The target is a CMP/dCMP-type deaminase domain-containing protein from Pseudomonadota.

Target sequence: MFMEIAHIVAKRSTCMRLNVGAVIVQDRRIVSIGYNGAPAGAPHCAGNDCPGKHYCQETIHAEENALRHLPAGLRRVNNQVVDLDLYVTDSPCAACFDKIKDHGGVRRIFFANPYRITNHLVSKRIGIYRVTPAGYIVDWSTKELVDVET

Starting binder sequence: SRRRRRRRREALREILILLVLLAETIRNQARYGRENAREQGMSEEELERDLTENARSQARQTVEAIRKILEEAA

Modelled complex:
Amino acid sequence: MFMEIAHIVAKRSTCMRLNVGAVIVQDRRIVSIGYNGAPAGAPHCAGNDCPGKHYCQETIHAEENALRHLPAGLRRVNNQVVDLDLYVTDSPCAACFDKIKDHGGVRRIFFANPYRITNHLVSKRIGIYRVTPAGYIVDWSTKELVDVET
Amino acid sequence: SRRRRRRRREALREILILLVLLAETIRNQARYGRENAREQGMSEEELERDLTENARSQARQTVEAIRKILEEAA
């Protein structure tokens, strides 16, 4: 269900170059959504009013947007947000993965499409999974099918 | 034209879906905020400011997505 919602969000990315959508879940409830889009305070990346190709190449990725929109009142343990599941249509790039790791609250990442290089998607703290079109889940570290609750 | 009317109907469906997603996200943020705020030492004013700022930001994203849908359907 949540991956399907991430795909809906991706269809309406405001970035002209890449349609990516992200959904963050805590305790089976959506607590944030993110589209690829312009940075906060920048001009909107929309159609004919796009400032140029260089500006569109510097858009904020859906994963980062979703993290930025997390509310302060999420469930915490020892003053740390916990148990966030991130559903994203395309595998995070190295920079986005670093931001996900730095947030500290994300326990699992589910992505549908391997995008470019994925070697960086390694963590002892974060489970990383691919959701296939048929709905099977692959543990990205072992490349084995797994049965995890989503 | 027939093609244009079909695109407009599809656009309306997508807008409704995005509005439902926005509403569900805001409702969940408010629910969790109210459940957890006192335990985390947040004042009611801090919680309300945080919820309002997040709702406004999420709504801006959704409005921009809707504007793009409407431009494409025109």
């Amino acid at each position: 269900m949540f991956m399907e919602i991430a795909h809906i969000v991706a269809k309406r990315s405001t970035c002209m170059r890449l349609n990516v959508g992200a959904v963050i879940v805590q305790d089976r409830r959506i607590v944030s959504i993110g589209y690829n889009g312009a940075p906060a305070g920048a001009p909107h990346c929309a159609g004919n009013d796009c400032p140029g190709k260089h500006y569109c190449q510097e858009t904020i990725h859906a994963e980062e947007n979703a993290l930025r929109h997390l509310p302060a009142g999420l469930r915490r343990v020892n003053n740390q947000v916990v148990d966030l599941d991130l559903y994203v249509t395309d595998s995070p790039c190295a920079a986005c993965f670093d931001k996900i790791k730095d947030h500290g609250g994300v326990r699992r990442i589910f992505f549908a499409n391997p995008y470019r290089i994925t070697n960086h998607l390694v963590s002892k703290r974060i489970g990383i999974y691919r959701v296939t079109p048929a709905g099977y889940i692959v543990d990205w570290s072992t490349k084995e099918l797994v049965d995890v609750e989503t | 034209s027939r093609r244009r009317r079909r695109r407009r109907r599809e656009a309306l469906r997508e807008i409704l879906i995005l509005l439902v997603l926005l509403a569900e996200t805001i409702r969940n943020q408010a629910r969790y905020g109210r459940e957890n705020a006192r335990e985390q030492g947040m004042s009611e004013e801090e919680l309300e400011r945080d919820l309002t700022e997040n709702a406004r930001s999420q709504a801006r994203q959704t409005v921009e997505a809707i504007r793009k849908i409407l431009e494409e359907a025109a």

All structures and binding outcomes here are computed predictions, and none has been measured.

## Trial 1: position 64

Swapping Glu64 to Asp in the binder's second helix is predicted to boost binding. Glu64 only grazes target Thr14, and the shorter Asp makes no lasting contact. Binder Gln61 gains a hydrogen bond to the backbone of target Tyr35, so any benefit may be indirect. This variant becomes the parent, the design on which further swaps are made.

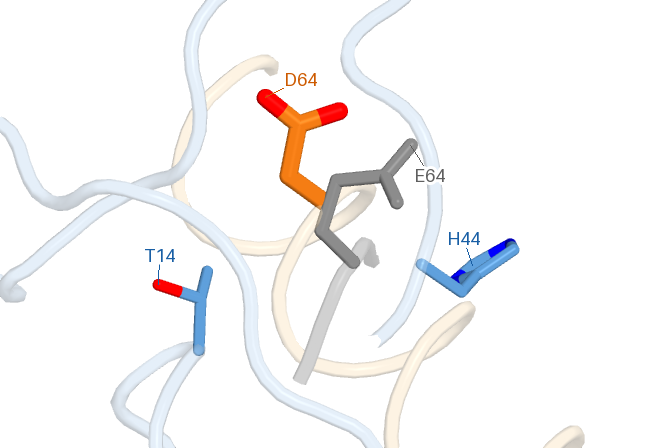
Glu64 to Asp near target Thr14 and His44, with the old side chain gray, the new one orange and target residues blue. These views use one predicted model apiece and draw its polar contacts as dashes; the text counts only contacts that most of the models share.

## Trial 2: positions 25 and 61

Together, Thr25 to Trp and Gln61 to Leu are predicted to diminish binding sharply, leaving no reliable bound structure. In the parent, Thr25 in the first helix rests on target Ser32, while Gln61 hydrogen-bonds to target His69 and the Ile33 and Tyr35 backbones. Trp may crowd the strand, and Leu cannot supply those bonds. Neither swap is kept.

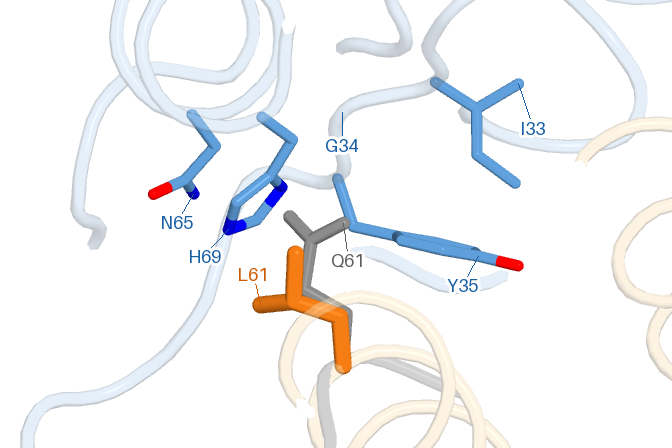
Gln61 to Leu, overlaid on the parent's pose, near target Ile33, Tyr35 and His69.

## Trial 3: positions 14, 18 and 35

Glu14 to Asp, Leu18 to Met and Glu35 to Ala, all in the first helix, are predicted to diminish binding greatly. No dependable pose emerges. The parent's Glu14 and Glu35 form salt bridges with target Arg12 and Arg29, respectively, and Leu18 brushes target Arg12 and Tyr35. Shortening one acid and removing the other could cost both bridges, though no swap is isolated. The parent stays.

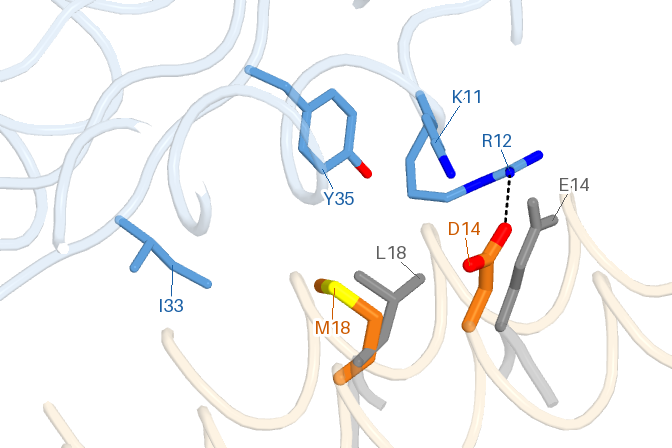
Leu18 to Met and Glu14 to Asp beside target Lys11, Arg12, Ile33 and Tyr35.

## Trial 4: position 32

With Tyr32 to Gln, the prediction is a boost in binding. This first-helix Tyr lies against target Gln26, Arg29 and Val31, hydrogen-bonding to Asp27 and the Gln26 backbone. Gln bonds to target Gln26, Asp27 and Arg29 and touches Leu74, while binder Asn36 gains packing on target Leu74 and Arg75. A flexible amide that both donates and accepts hydrogen bonds seems to suit this polar turn. Gln32 is carried forward.

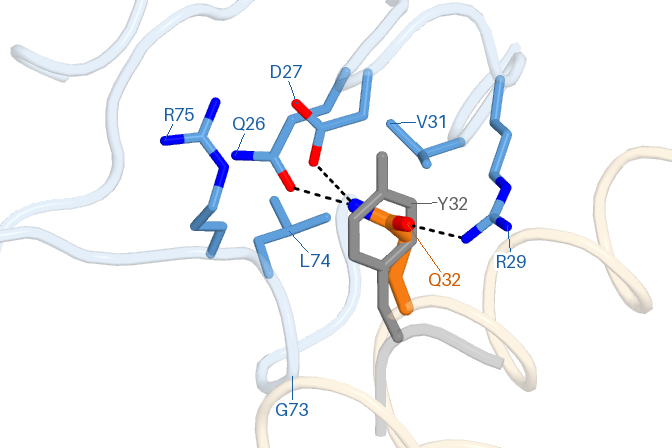
Tyr32 to Gln among target Gln26, Asp27, Arg29 and Leu74.

## Trial 5: positions 29 and 32

Pairing Gln29 to Ile with Gln32 to Leu is predicted to diminish binding. Ile29 retains packing on target Val31 and Pro71 but gives up hydrogen bonds to the Val31 and His69 backbones. Leu32 merely leans on target Arg29. Binder Asn54 and Gln58 gain bonds to the target His69 backbone, which apparently do not compensate. The pair is dropped.

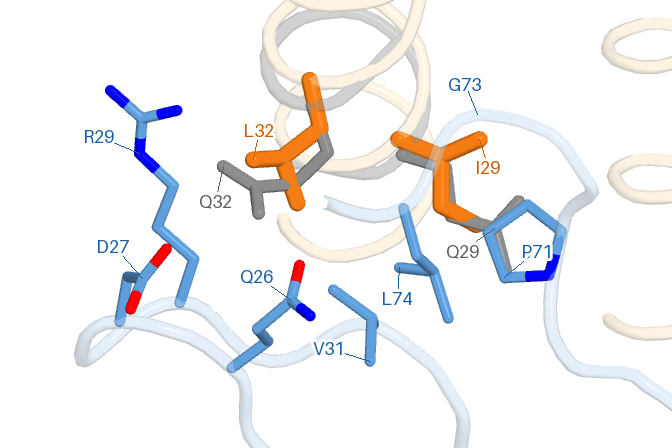
Gln32 to Leu and Gln29 to Ile near target Gln26, Asp27, Arg29, Val31 and Pro71.

## Trial 6: positions 29 and 32

Gln29 to Ile, now with Gln32 to Lys, is predicted to diminish binding severely, and the complex cannot be modelled with confidence. Only Lys32 distinguishes this variant from the last. Beyond disrupting the glutamines' hydrogen bonds, it may bring an unfavorable positive charge close to target Arg29. The parent is unchanged.

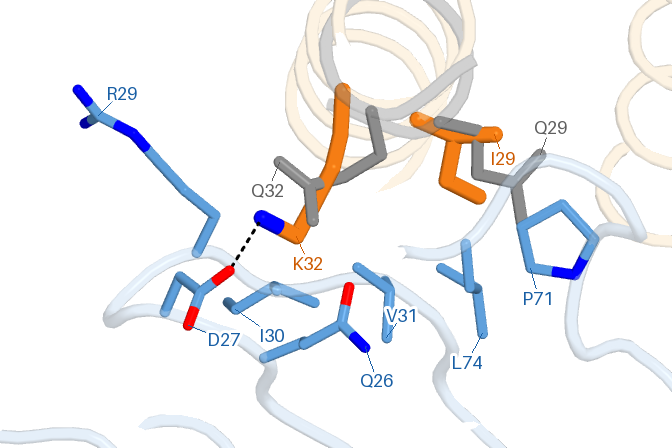
Gln32 to Lys and Gln29 to Ile near target Asp27, Arg29, Val31 and Pro71.

## Trial 7: positions 18, 31 and 50

Leu18 to Gln, Arg31 to Lys and Asp50 to Glu are jointly predicted to diminish binding steeply, with no trustworthy pose. In the parent, Leu18 contacts target Arg12, and Arg31 sits against the like-charged target Arg29. Asp50, in the second helix, meets target Pro71 and Ala72 and bonds to the latter's backbone. Lost nonpolar packing or an overlong acid could be responsible. All three are discarded.

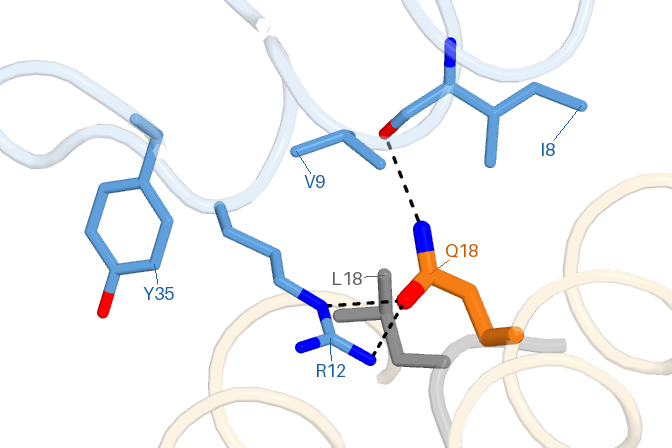
Leu18 to Gln beside target Ile8, Val9, Arg12 and Tyr35.

## Trial 8: position 58

On its own, Gln58 to Ile is predicted to diminish binding drastically. From the second helix, Gln58 hydrogen-bonds to target Ser32 and rests on His69. The variant has no convincing pose, perhaps because the branched, nonpolar Ile offers no hydrogen bond. Gln58 stays.

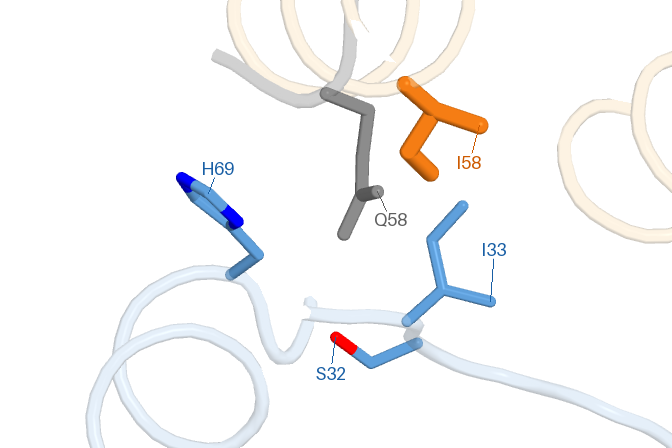
Gln58 to Ile near target Ser32, Ile33 and His69.

## Trial 9: position 69

Ile69 to Met leaves predicted binding essentially unchanged. Both side chains, late in the second helix, pack against target Arg12, suggesting that either nonpolar shape serves. Binder Lys68 loses a bond to the target Ser13 backbone at little apparent cost. The parent keeps Ile69.

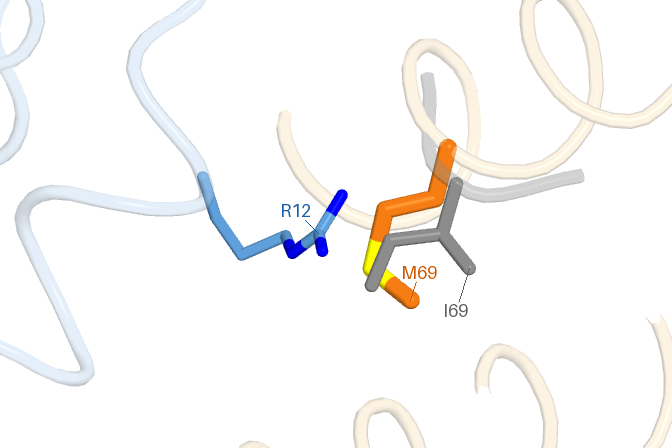
Ile69 to Met against target Arg12.

## Trial 10: position 33

Swapping Gly33 to Ser in the first helix makes little difference to predicted binding. Ser turns a glancing contact with target Gly73 into packing, and binder Gln32 now reaches target Val31. There seems to be room for a small side chain but no clear benefit, and Gly33 remains.

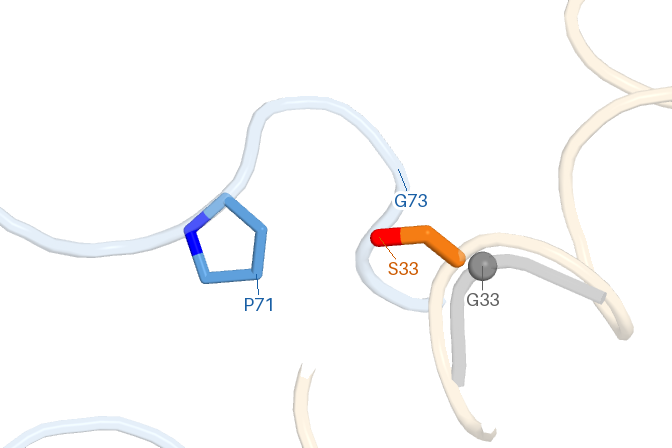
Gly33 to Ser beside target Pro71 and Gly73.

## Trial 11: position 58

Gln58 to Thr is predicted to diminish binding greatly, yielding no credible complex. Thr is polar but, like Ile, branches close to the backbone, and it may be too short to reach target Ser32 and His69 as Gln does. The swap is set aside.

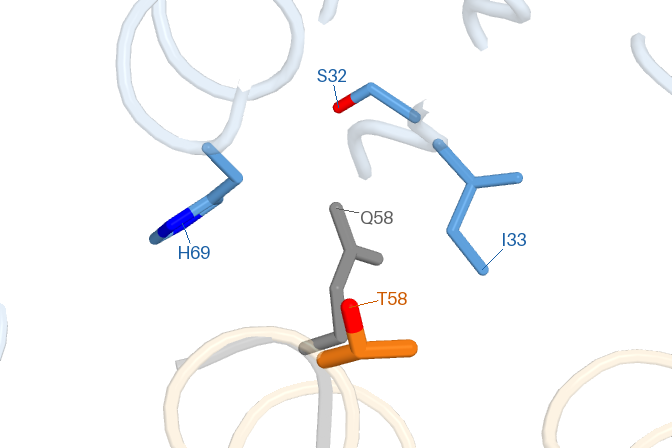
Gln58 to Thr, overlaid on the parent's pose, near target Ser32, Ile33 and His69.

## Trial 12: positions 58 and 64

Gln58 to His with Asp64 to Glu is predicted to leave binding about level. His keeps the bond to target Ser32, adds one to the His69 backbone and packs on Ser32, Ile33 and His69. It appears to combine the reach and polarity this site needs. Glu64 makes no stable contact, but reverses an earlier favorable swap and could mask a gain from His. The parent stands.

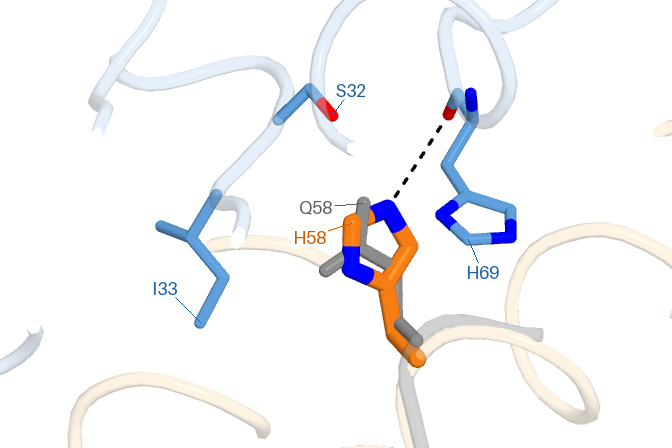
Gln58 to His among target Ser32, Ile33 and His69.

## Trial 13: position 29

For Gln29 to Tyr, the model predicts greatly diminished binding and no reliable pose. Gln29 fits against target Val31 and Pro71 while bonding to the Val31 and His69 backbones. A rigid ring probably cannot reproduce that arrangement, so Gln29 is retained.

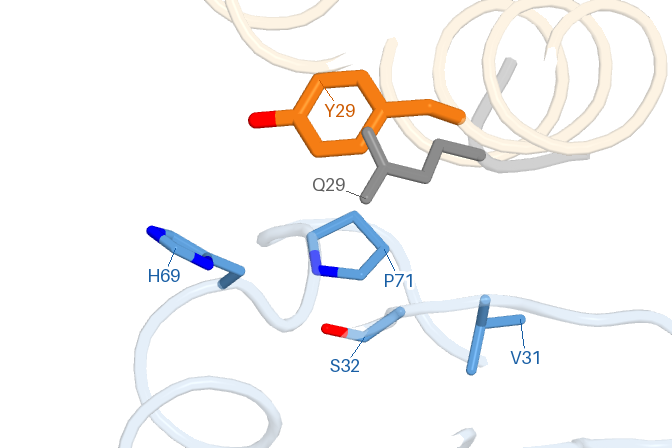
Gln29 to Tyr near target Val31, Ser32, His69 and Pro71.

## Trial 14: positions 25 and 57

Thr25 to Val and Ser57 to Asp together are predicted to boost binding. Thr25 packs on target Val31 and Ser32, whereas the similarly sized Val only skims the strand from Ile30 to Ile33. Asp57, in the second helix, rests on target His69 as Ser did, and binder Gln61 regains a hydrogen bond to that histidine. These contacts do not show which swap helps. Both enter the parent.

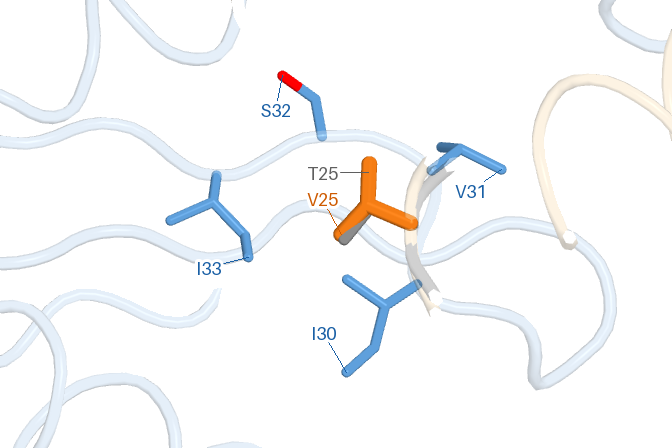
Thr25 to Val along target Ile30, Val31, Ser32 and Ile33.

## Trial 15: position 32

Gln32 to Leu, this time alone, is predicted to diminish binding. Hydrogen bonds to target Gln26, Asp27 and Arg29 give way to faint contacts, and binder Asn28, Gln29 and Asn36 each lose some packing. This supports the inference that the site favors hydrogen bonding over a purely nonpolar side chain. Gln32 stays.

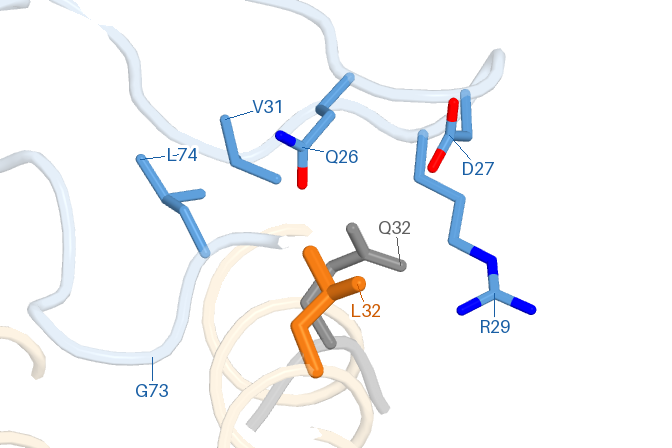
Gln32 to Leu near target Gln26, Asp27, Arg29 and Leu74.

## Trial 16: positions 36, 42 and 58

Combining Asn36 to Ser, Met42 to Asn and Gln58 to Phe is predicted to diminish binding sharply, with no secure placement on the target. The parent's Asn36 bonds to the target Gly73 backbone, and Met42, in the loop between the helices, covers target Ala72. Smaller residues may loosen this hold, while Phe cannot replace the bonds from Gln58 to target Ser32 and the Ile33 backbone. The causes cannot be separated, and none of the swaps is kept.

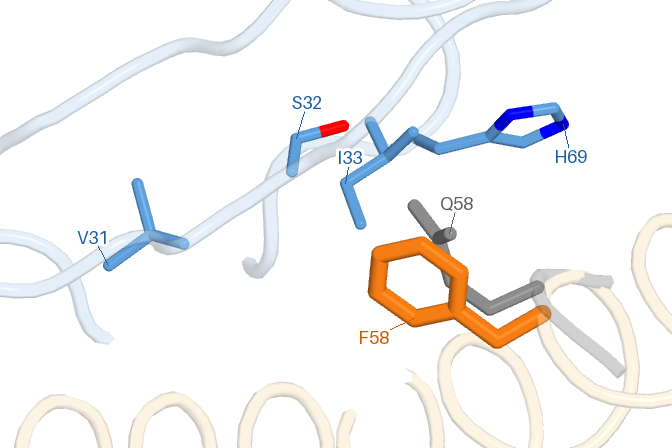
Gln58 to Phe, overlaid on the parent's pose, near target Val31, Ser32, Ile33 and His69.

## Trial 17: positions 18, 36 and 58

Leu18 to Trp, Asn36 to Tyr and Gln58 to His are together predicted to boost binding. Where Leu packs only on target Arg12, Trp also spans Val9, Ile33 and Tyr35, plausibly filling a largely nonpolar patch. Tyr36 stays against target Leu74 and Arg75 but loses the bond to Gly73, whose backbone now pairs with binder Gly33. His58 trades bonds to target Ser32 and Ile33 for packing on both and a bond to the His69 backbone. No single swap can be credited, and all three are kept.

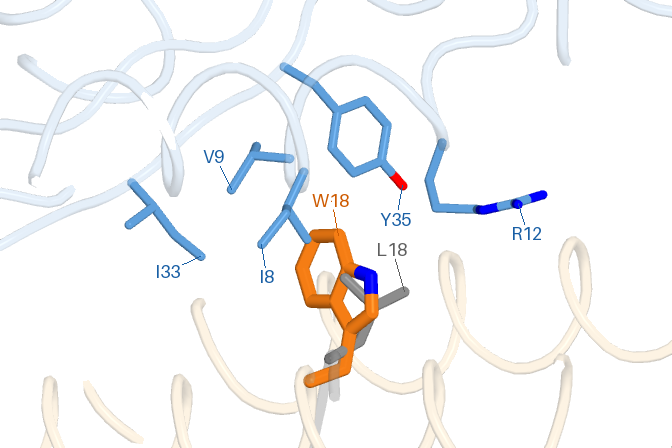
Leu18 to Trp among target Ile8, Val9, Arg12, Ile33 and Tyr35.

## The final design

This last variant is the best overall, with a confidently modelled interface and far better predicted binding than the start. It carries Trp18, Val25, Gln32, Tyr36, Asp57, His58 and Asp64.

Final binder sequence: SRRRRRRRREALREILIWLVLLAEVIRNQARQGREYAREQGMSEEELERDLTENARDHARQTVDAIRKILEEAA

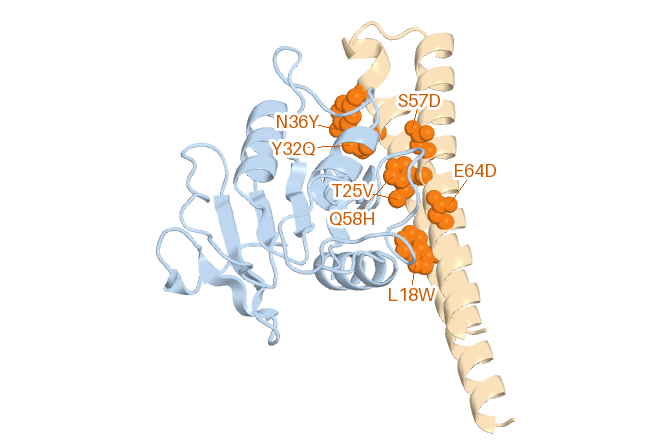
The final complex, with the target pale blue, the binder pale orange and side chains that differ from the start as orange spheres.

## What the target wants

The predictions favor hydrogen-bonding side chains at the center of the interface. Binder Gln29 and Gln61 engage exposed target backbone, Gln32 meets target Gln26, Asp27 and Arg29, and Gln or His at binder position 58 reaches target Ser32 and His69.

Around this center, the favored design places nonpolar Ile17, Trp18 and Leu21 against the target helix carrying Ile5, Ile8, Val9 and Arg12. Binder Tyr36, Met42 and Asp50 hold the target loop from Pro71 to Arg75, while binder Glu14 and Glu72 pair with target Arg12, and binder Glu35 with target Arg29. Support for these positions comes from modelled contacts and combined swaps, so their individual importance is less certain.

The predictions argue against Tyr at binder position 29, Leu or Lys at 32, and Ile or Thr at 58. More tentatively, they disfavor shortening the salt-bridging acids or combining bulk at position 25 with a nonpolar residue at 61.